Researcher: The binder, an antibody Fv, covers a surface of strands and loops where aromatic side chains lie among charged ones. The target is an SH3 domain-containing protein from a candidate division Zixibacteria bacterium, possibly just one domain of it.

Target: MKKAKVAKSYKSAYPDPLILRSGQKLRTEEKESEWPGWTWCVDDDGRAGWVPSSYLQITENTARAITDYNANELTVDIGDELQLLEEESGWYWCENSNGERGWVPAECISDID

Starting design: VH: QVQLLESGAVLARPGTSVKISCKASGFTSILDNNHWVKQRPGQGLEWIGGNNPFFGYTMYDPKFQGRVTITADTSTSTVFMELSSLRSEDTAVYYCARSVGLPSSYWGQGTLVTVSS VL: DIQMTQSPSSLSASVGDRVTITCKASQDIDDLVSWYQQKPEKAPKSLIYYADDLADGVPSRFSGSGSGTDYTLTISSLQPEDFATYYCLQNDNDQYTFGGGTKVEIK

In silico complex, binder last:
């Protein structure tokens, strides 16, 4: 695990994140994004979120999750310290000093140990 | 490719605890869900529980809830299962596995736990 | 809790026979069924996932079928290395449930 500091603030866009279980079926939809490698997914309850395309087995406009997944994003301020757990398609899955986990754009992160 | 190596056989007394380790010897992925499976001698397979230490929370089969704890050390690619308050019916082989139910599932060699007075 | 009823519990067959093993779930499990082969004192080996998709390296004589609550593993022409115990598994709705197993023995 690597440690880093926030160099640019980011505010979470999705306060009610999509949460997936391995094998779960989803609908995929076209949605404009500046982030290649992410697919917009909607579950049977209408909850939606961005999922790394590599975490999905996609067939036309449907998909199955190939892992458990949490779409939560962290709201971070400059100077915050983060533990980097994984990197995917321009984002880091992070843990903050309060033990909360979520995605943060890699462009917001500096001083990676 | 990836191999799972479990810790060695254990002889234990009733009422004590056992902690089994499962170390991956190759590349592991954030996508690899961890599982533990019990098999008593001459009996079938029984799912105990599992976790994904990055995204998911730990799940346990209700039959084991309260006696089992599954943990992971992602820095060493090792998963642990601790079973407490051991009984004679806990004598079994315990398998660790990754990605059960998925195309790339793979299994450890099994750990024999023997509970005897 | 989702129950999986696997049948038969055992069967005797000859090399070349067609073997059919079934699993019935207590509710619709949306094709989240996999099948495993286990030989004595060995870990299980994946055969089928998502009800009918063949795992890598598994001979084409193995096939899966079914939907809803009823699922089947078929071995089209039994070979000597296929004498083993077979298990279905469902993993729908945050639950993992194995069937009771089917021991396939040489006649």
């Amino acid at each position: 695990m690597k440690k880093a500091k926030v160099a640019k603030s980011y505010k979470s866009a999705y306060p009610d994140p999509l949460i997936l279980r391995s094998g779960q079926k989803l609908r995929t939809e076209e949605k404009e994004s500046e982030w290649p490698g992410w697919t917009w997914c909607v579950d049977d309850d209408g909850r939606a979120g961005w999922v790394p395309s590599s975490y999905l087995q996609i067939t036309e406009n449907t998909a199955r999750a190939i892992t458990d997944y949490n779409a939560n994003e962290l709201t971070v301020d400059i100077g915050d310290e983060l533990q980097l757990l994984e990197e995917e398609s321009g984002w880091y899955w992070c843990e903050n000093s309060n033990g909360e986990r979520g995605w943060v754009p890699a462009e917001c992160i500096s001083d990676i140990d | 490719q990836v191999q799972l190596l479990e810790s060695g056989a254990v002889l234990a007394r009733p009422g004590t605890s056992v902690k089994i380790s499962c170390k991956a010897s190759g590349f592991t992925s954030i996508l690899d869900n961890n599982h533990w499976v019990k098999q008593r001698p001459g009996q079938g397979l029984e799912w105990i529980g599992g976790n994904n230490p990055f995204f998911g929370y730990t799940m346990y089969d209700p039959k084991f809830q309260g006696r089992v704890t599954i943990t992971a050390d992602t820095s060493t690619s090792t998963v642990f299962m601790e079973l407490s308050s051991l009984r004679s019916e806990d004598t079994a082989v315990y398998y660790c596995a990754r990605s059960v139910g998925l195309p790339s599932s793979y299994w450890g060699q099994g750990t024999l736990v023997t509970v005897s007075s | 809790d989702i129950q999986m009823t696997q049948s038969p519990s055992s069967l005797s067959a000859s090399v070349g026979d067609r073997v059919t093993i079934t699993c019935k779930a207590s509710q619709d499990i949306d094709d989240l069924v996999s099948w495993y082969q286990q030989k004595p004192e060995k870990a299980p080996k994946s055969l089928i996932y998502y009800a009918d998709d063949l795992a890598d390296g598994v001979p084409s004589r193995f096939s899966g079928s079914g939907s809803g609550t009823d699922y089947t593993l078929t071995i089209s022409s039994l070979q000597p290395e296929d004498f083993a115990t077979y298990y279905c598994l469902q993993n729908d709705n945050d639950q993992y449930t194995f069937g009771g197993g089917t021991k396939v023995e040489i006649k």

How does the antibody sit there?

Modeller: All structures and outcomes here are predicted by computation, and none is measured. I number the heavy chain (HC) and light chain (LC) sequentially. In CDR-H2, HC Phe55 lies against the target's Tyr55, Asp68, Tyr69, Trp93 and Trp103. LC Asp30 and LC Asp94 form salt bridges with the target's Lys25 and Arg21, respectively. Each variant is compared with the parent sequence, the best design so far.

Researcher: What happens with LC Asp30 to Glu and Leu32 to Tyr in CDR-L1, plus LC Asn91 to Tyr in CDR-L3?

Modeller: The variant ranks lower. Glu30 gives up the salt bridge to the target's Lys25 and the backbone hydrogen bond to its Arg64, and approaches its like-charged Asp44. Tyr32 moves from the target's Gly23 to Gln24, and Tyr91 gains a backbone hydrogen bond to Arg21. The pose shifts, so blame is hard to assign.

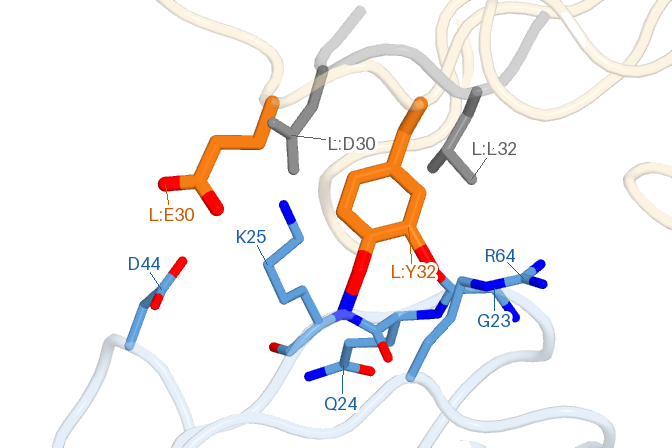
LC Leu32 to Tyr and Asp30 to Glu, old side chains gray and new ones orange, with the target's Gly23, Gln24, Lys25, Asp44 and Arg64 in blue. In every panel, a dashed line is a polar contact in that particular model; the discussion ignores those that don't recur across predictions.

Researcher: And HC Leu102 to Ala in CDR-H3, with LC Asp30 to Tyr and LC Tyr50 to Thr in CDR-L2?

Modeller: That scores far below the parent sequence, with no reliable pose. Leu102 and Tyr50 originally rest on the target's Ile66 and Arg64. Shrinking both while removing Asp30's charge plausibly strips away too much support.

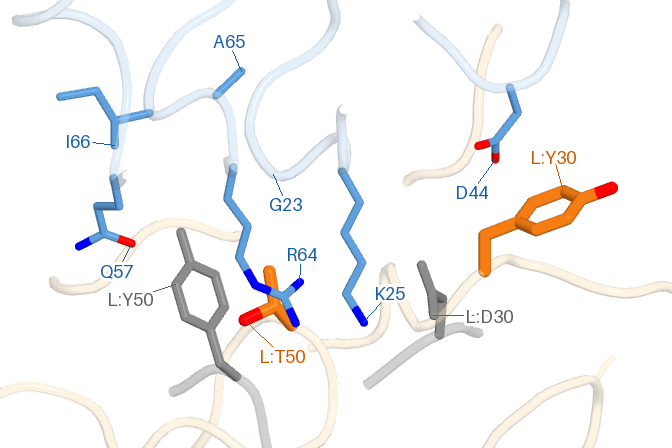
LC Tyr50 to Thr and Asp30 to Tyr near the target's Lys25, Arg64 and Ile66.

Researcher: What about LC Asp30 to Leu with LC Asp94 to Arg in CDR-L3?

Modeller: It ranks far lower, and its placement is uncertain. Neither replacement can keep the old salt bridge, and Arg94 would probably repel the target's Arg21.

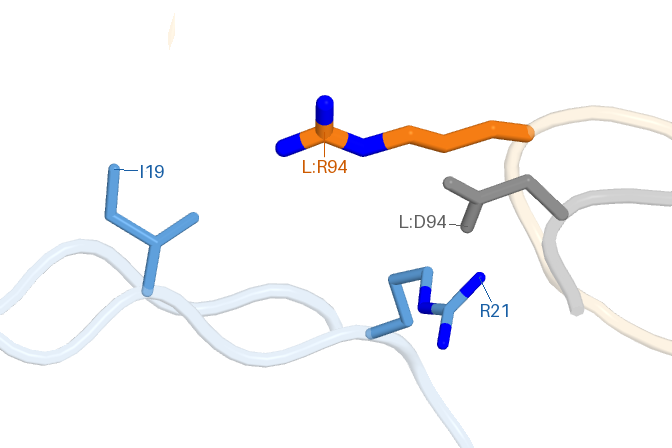
LC Asp94 to Arg beside the target's Ile19 and Arg21.

Researcher: How does HC Leu102 to His fare with LC Asp94 to Ser?

Modeller: It scores above the parent sequence and replaces it. His102 keeps the packing on the target's Ile66 and adds a hydrogen bond to its Ser22, which leucine's side chain cannot make. HC Asn33 gains a hydrogen bond to the target's Thr67. Ser94 only grazes Arg21, so that salt bridge appears dispensable here.

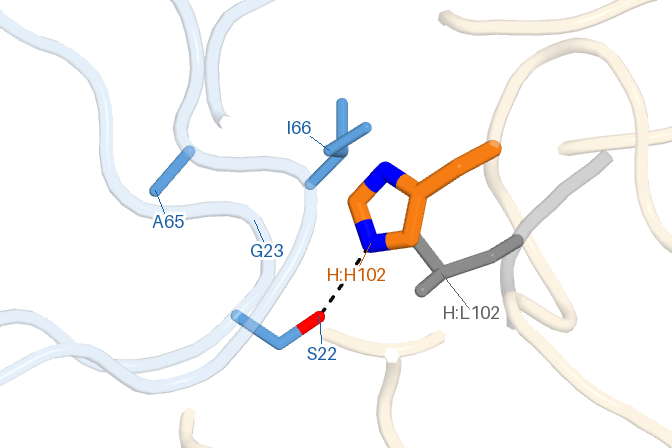
HC Leu102 to His near the target's Ser22 and Ile66.

Researcher: What do HC Phe54 to Trp and Gly56 to Glu do in CDR-H2?

Modeller: They are predicted to destabilize the complex greatly. Trp54 keeps the backbone hydrogen bonds to the target's Trp93 and Arg101 but loses phenylalanine's packing on Leu85 and Trp93. Glu56 gains a salt bridge to Arg101, while HC Asn33 and Asn52 lose hydrogen bonds to the target's Asp68 and Thr67. The new charge pair apparently cannot compensate.

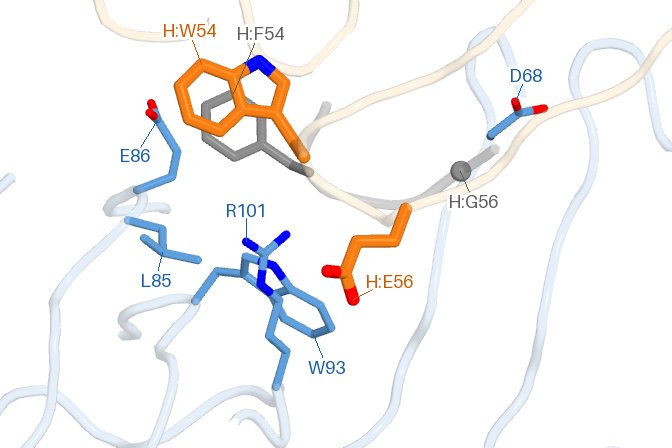
HC Phe54 to Trp and Gly56 to Glu by the target's Leu85, Trp93 and Arg101.

Researcher: Suppose HC Gly56 to Glu accompanies HC Phe55 to Leu.

Modeller: The variant ranks far lower. In a shifted pose, Leu55 touches the target's Ile19, Asp68 and Asn70 but leaves the aromatic cluster that Phe55 covers. Glu56 finds no lasting partner. The cluster probably prefers a broad, flat ring.

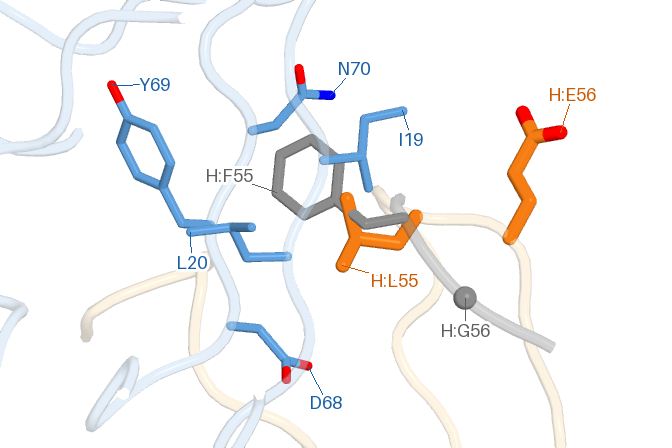
HC Phe55 to Leu and Gly56 to Glu near the target's Ile19, Asp68 and Asn70, with the old binder superimposed on the new pose.

Researcher: And HC Phe54 to Trp with HC Phe55 to Leu?

Modeller: This pair scores far below the parent sequence. Trp54 still rests on the target's Leu85, but Leu55 retains only Asp68 and Trp93 from phenylalanine's site. The aromatic cluster is again poorly covered, and HC Asn52 loses its bond to the target's Thr67.

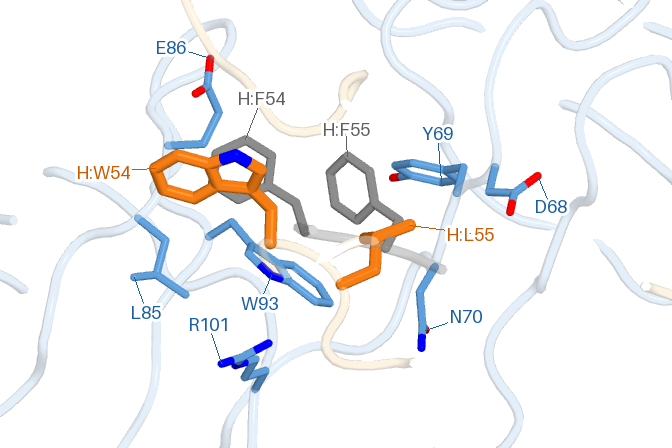
HC Phe55 to Leu and Phe54 to Trp near the target's Asp68, Leu85 and Trp93.

Researcher: What about HC Thr58 to Ile in CDR-H2, with HC His102 to Leu?

Modeller: The ranking falls much lower. Position 58 has no persistent target contact either way. Leu102 loses the hydrogen bond to the target's Ser22 and does not recover its original packing on Ile66, which may explain part of the drop.

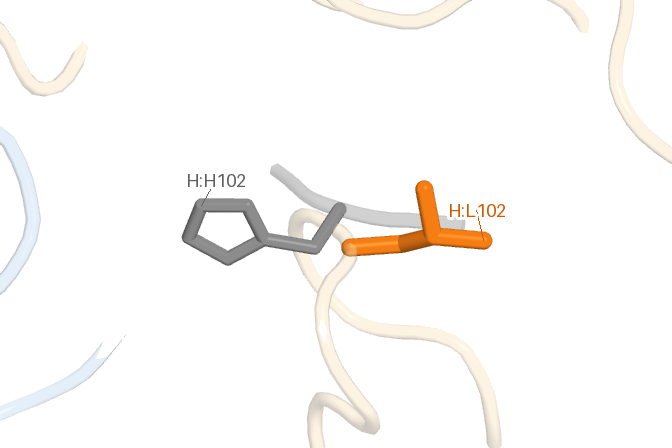
HC His102 to Leu, with the old binder superimposed on the new pose and no target residue near enough to draw.

Researcher: How about HC Leu31 to Tyr in CDR-H1, with LC Asp30 to Ser?

Modeller: It ranks far lower and yields no dependable pose. In the parent sequence, Leu31 lies against the target's Tyr55, and Asp30 has a backbone hydrogen bond to its Arg64. Tyrosine may be too bulky there, but either mutation could be responsible.

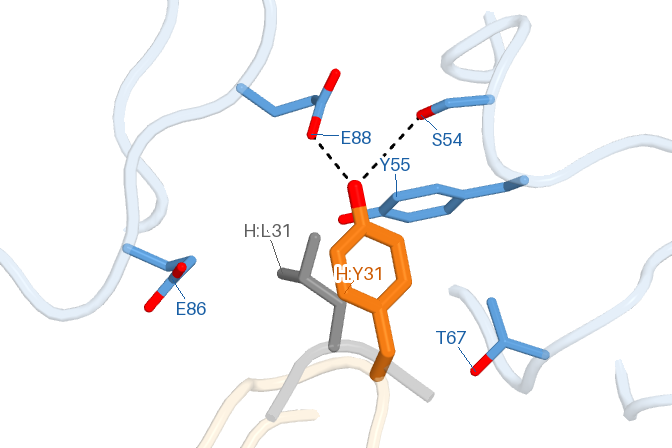
HC Leu31 to Tyr near the target's Tyr55, Thr67 and Glu86.

Researcher: And HC Gly56 to Phe with HC His102 to Leu?

Modeller: That scores far below the parent sequence, without a trustworthy pose. Gly56 only brushes the target's Asp68, where a ring might crowd the loop, and leucine cannot supply histidine's bond to the target's Ser22.

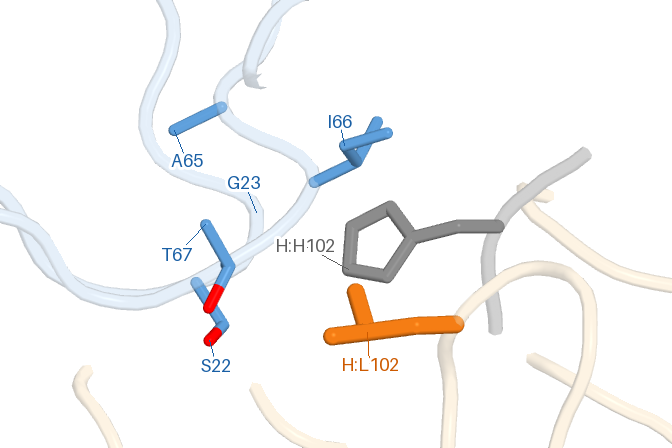
HC His102 to Leu near the target's Ser22, Ile66 and Thr67.

Researcher: What follows from HC Asp32 to Asn in CDR-H1 and LC Tyr96 to Glu in CDR-L3?

Modeller: They are predicted to destabilize the complex severely. Position 32 skims the target's Thr67 either way, and position 96 loses only a faint contact with its Ser22. Yet HC His102 loses both Ser22 and Ile66, suggesting that these peripheral residues help position the neighbouring loops.

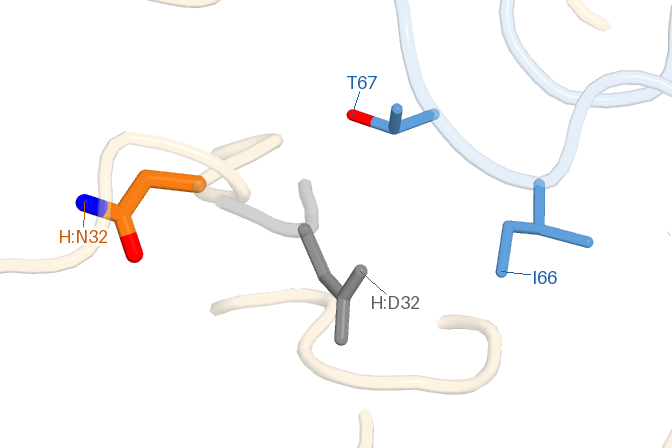
HC Asp32 to Asn beside the target's Ile66 and Thr67.

Researcher: What about HC Asn52 to Ser with LC Tyr50 to Arg?

Modeller: The variant ranks far lower, with no pose to rely on. Serine may be too short for Asn52's hydrogen bond to the target's Thr67. Tyr50 lies on the target's Gln57 and Arg64, where arginine would bring positive charges together.

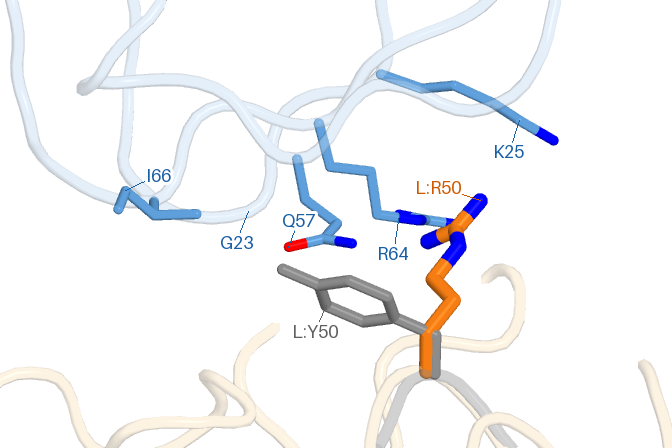
LC Tyr50 to Arg near the target's Gln57 and Arg64, with the variant superimposed on the earlier pose.

Researcher: And HC Phe54 to Trp, Phe55 to Leu and Gly56 to Glu together?

Modeller: They score far below the parent sequence. The pose shifts, leaving Trp54 on the target's Arg101, Leu55 on its Ile19, Asp68 and Asn70, and Glu56 unpaired. None of them covers the aromatic cluster, a likely reason for the loss.

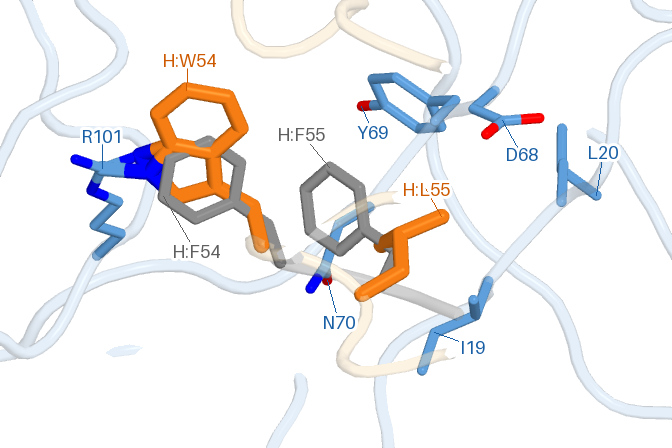
HC Phe55 to Leu and Phe54 to Trp near the target's Ile19, Asp68 and Arg101, with the old binder superimposed on the new pose.

Researcher: How does HC Ser29 to Gly in CDR-H1 do with LC Tyr50 to Trp?

Modeller: It ranks much lower. Trp50 trades the target's Gln57 for Gly23 and Ile66 while keeping Arg64. Gly29 loses a light touch on the target's Glu86, and HC Asn33 and Asn52 lose hydrogen bonds to its Thr67. Glycine may loosen CDR-H1, though its effect isn't isolated.

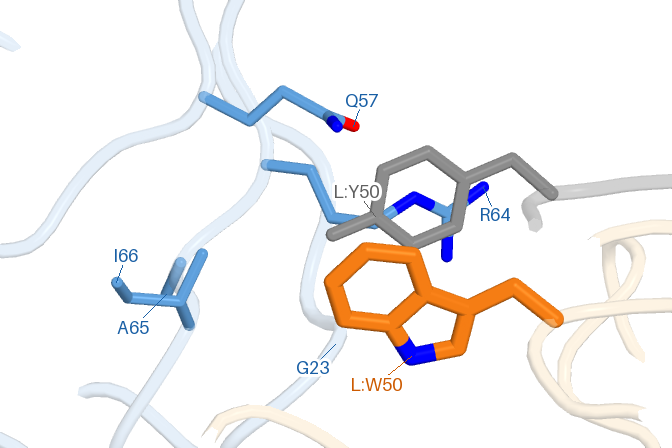
LC Tyr50 to Trp near the target's Gly23, Arg64 and Ile66.

Researcher: What about HC Asn52 to Tyr, Phe54 to Trp and Gly56 to Glu?

Modeller: This is predicted to stabilize the complex and becomes the parent sequence. The pose shifts, and Trp54 takes over Phe55's site on the target's Tyr55, Asp68, Tyr69, Asn70, Trp93 and Trp103, also hydrogen bonding to Asp68's backbone. Glu56 forms a salt bridge with the target's Arg101, despite the nearby Glu95. Tyr52 gives up the Thr67 bond and hardly meets the target, yet the same variant without it ranks far lower. I infer that it favors the arrangement that seats the larger ring.

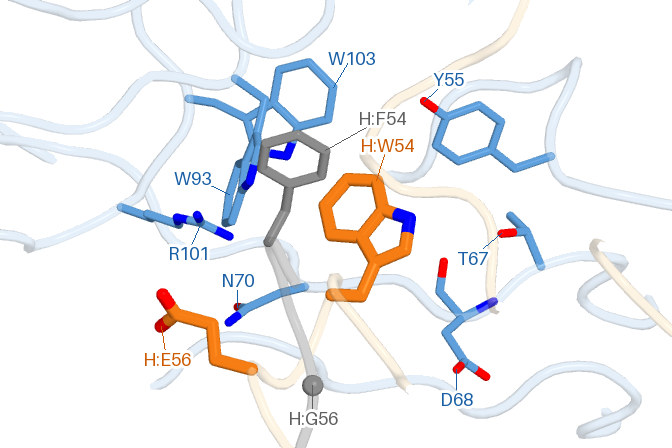
HC Phe54 to Trp and Gly56 to Glu by the target's Tyr55, Trp93, Arg101 and Trp103, with the old binder superimposed on the new pose.

Researcher: And HC Ile30 to Val, HC Leu31 to Ile and LC Tyr50 to Thr?

Modeller: That scores far below the new parent sequence. Each position loses packing: Val30 on the target's Met1, Ile31 on its Trp93, and Thr50 on its Gly23 and Ile66. Smaller or differently branched side chains seem to fall short. HC Glu56's salt bridge also disappears.

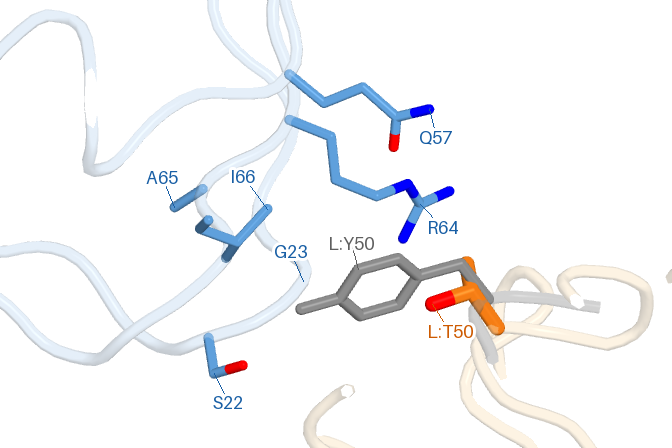
LC Tyr50 to Thr near the target's Gly23, Arg64 and Ile66.

Researcher: What about HC Ser29 to Glu with HC His102 to Tyr?

Modeller: The pair ranks far lower. Ser29 now hydrogen bonds to the target's Glu86, and glutamate replaces that bond with like charges side by side. Tyr102 keeps the packing on the target's Ser22 and adds a hydrogen bond to its Asp68, so repulsion is the likelier cause.

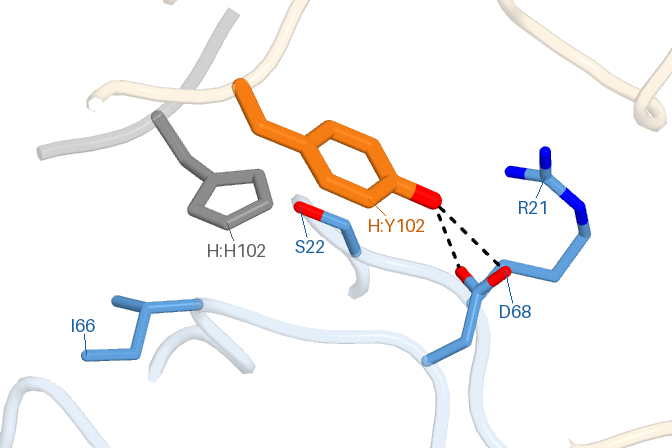
HC His102 to Tyr near the target's Ser22 and Asp68.

Researcher: And LC Tyr50 to Trp with LC Ser94 to Ala?

Modeller: It scores above the parent sequence and is kept. Trp50 meets the target's Gly23, Arg64 and Ile66, as tyrosine does, perhaps more fully. Ala94 loses a hydrogen bond to the target's Arg21, while HC Phe55 gains packing on its Tyr69. These contacts don't clearly explain the gain. Since Trp50 also appears in a much lower-ranked variant, context probably matters.

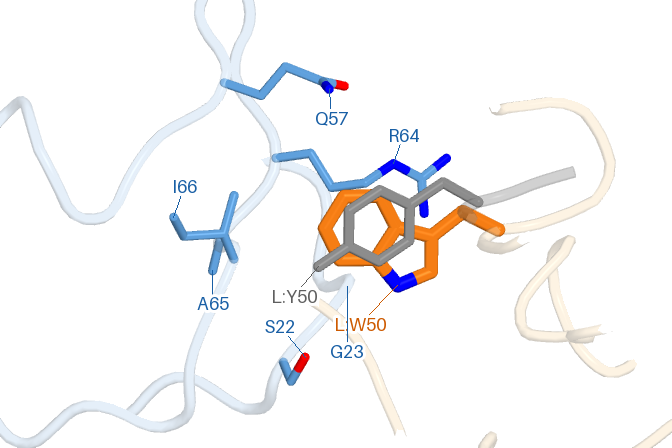
LC Tyr50 to Trp beside the target's Gly23, Arg64 and Ile66.

Researcher: Which design is best overall?

Modeller: That one, which ranks far higher than the start and has a confidently predicted interface. It carries HC Tyr52, Trp54, Glu56 and His102, with LC Trp50 and Ala94.

Final design: VH: QVQLLESGAVLARPGTSVKISCKASGFTSILDNNHWVKQRPGQGLEWIGGNYPWFEYTMYDPKFQGRVTITADTSTSTVFMELSSLRSEDTAVYYCARSVGHPSSYWGQGTLVTVSS VL: DIQMTQSPSSLSASVGDRVTITCKASQDIDDLVSWYQQKPEKAPKSLIYWADDLADGVPSRFSGSGSGTDYTLTISSLQPEDFATYYCLQNDNAQYTFGGGTKVEIK

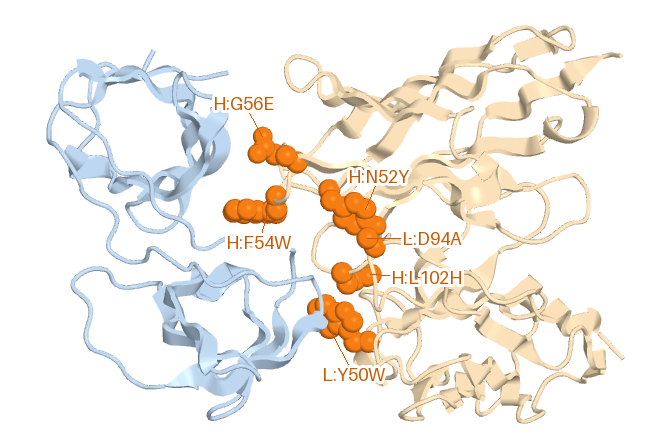
The whole final complex, with the target pale blue, the binder pale orange and side chains that differ from the start as orange spheres.

Researcher: What does this target want from a binder?

Modeller: The predictions favor a large ring on the target's Tyr55, Tyr69, Trp93 and Trp103, supplied here by HC Trp54 in the presence of Tyr52, with Phe55 alongside. They favor another ring at LC 50, across the target's Gly23, Arg64 and Ile66, and hydrophobic HC Ile30 and Leu31 against its Leu85 and Trp93.

Around these, the preferred design has acids at HC 56 for the target's Arg101 and at LC 30 and 31 for its Lys25. Hydrogen bonds run from HC Ser29, Asn33 and Tyr57 to the target's Glu86, Asp68 and Arg21, respectively. LC 94 can be small and neutral.

Because the mutations come in groups, the cautions are inferences. The predictions argue against leucine at HC 55, replacing LC Asp30, shrinking LC 50, and placing an acid beside the target's Glu86 or a base beside its Arg21 or Arg64.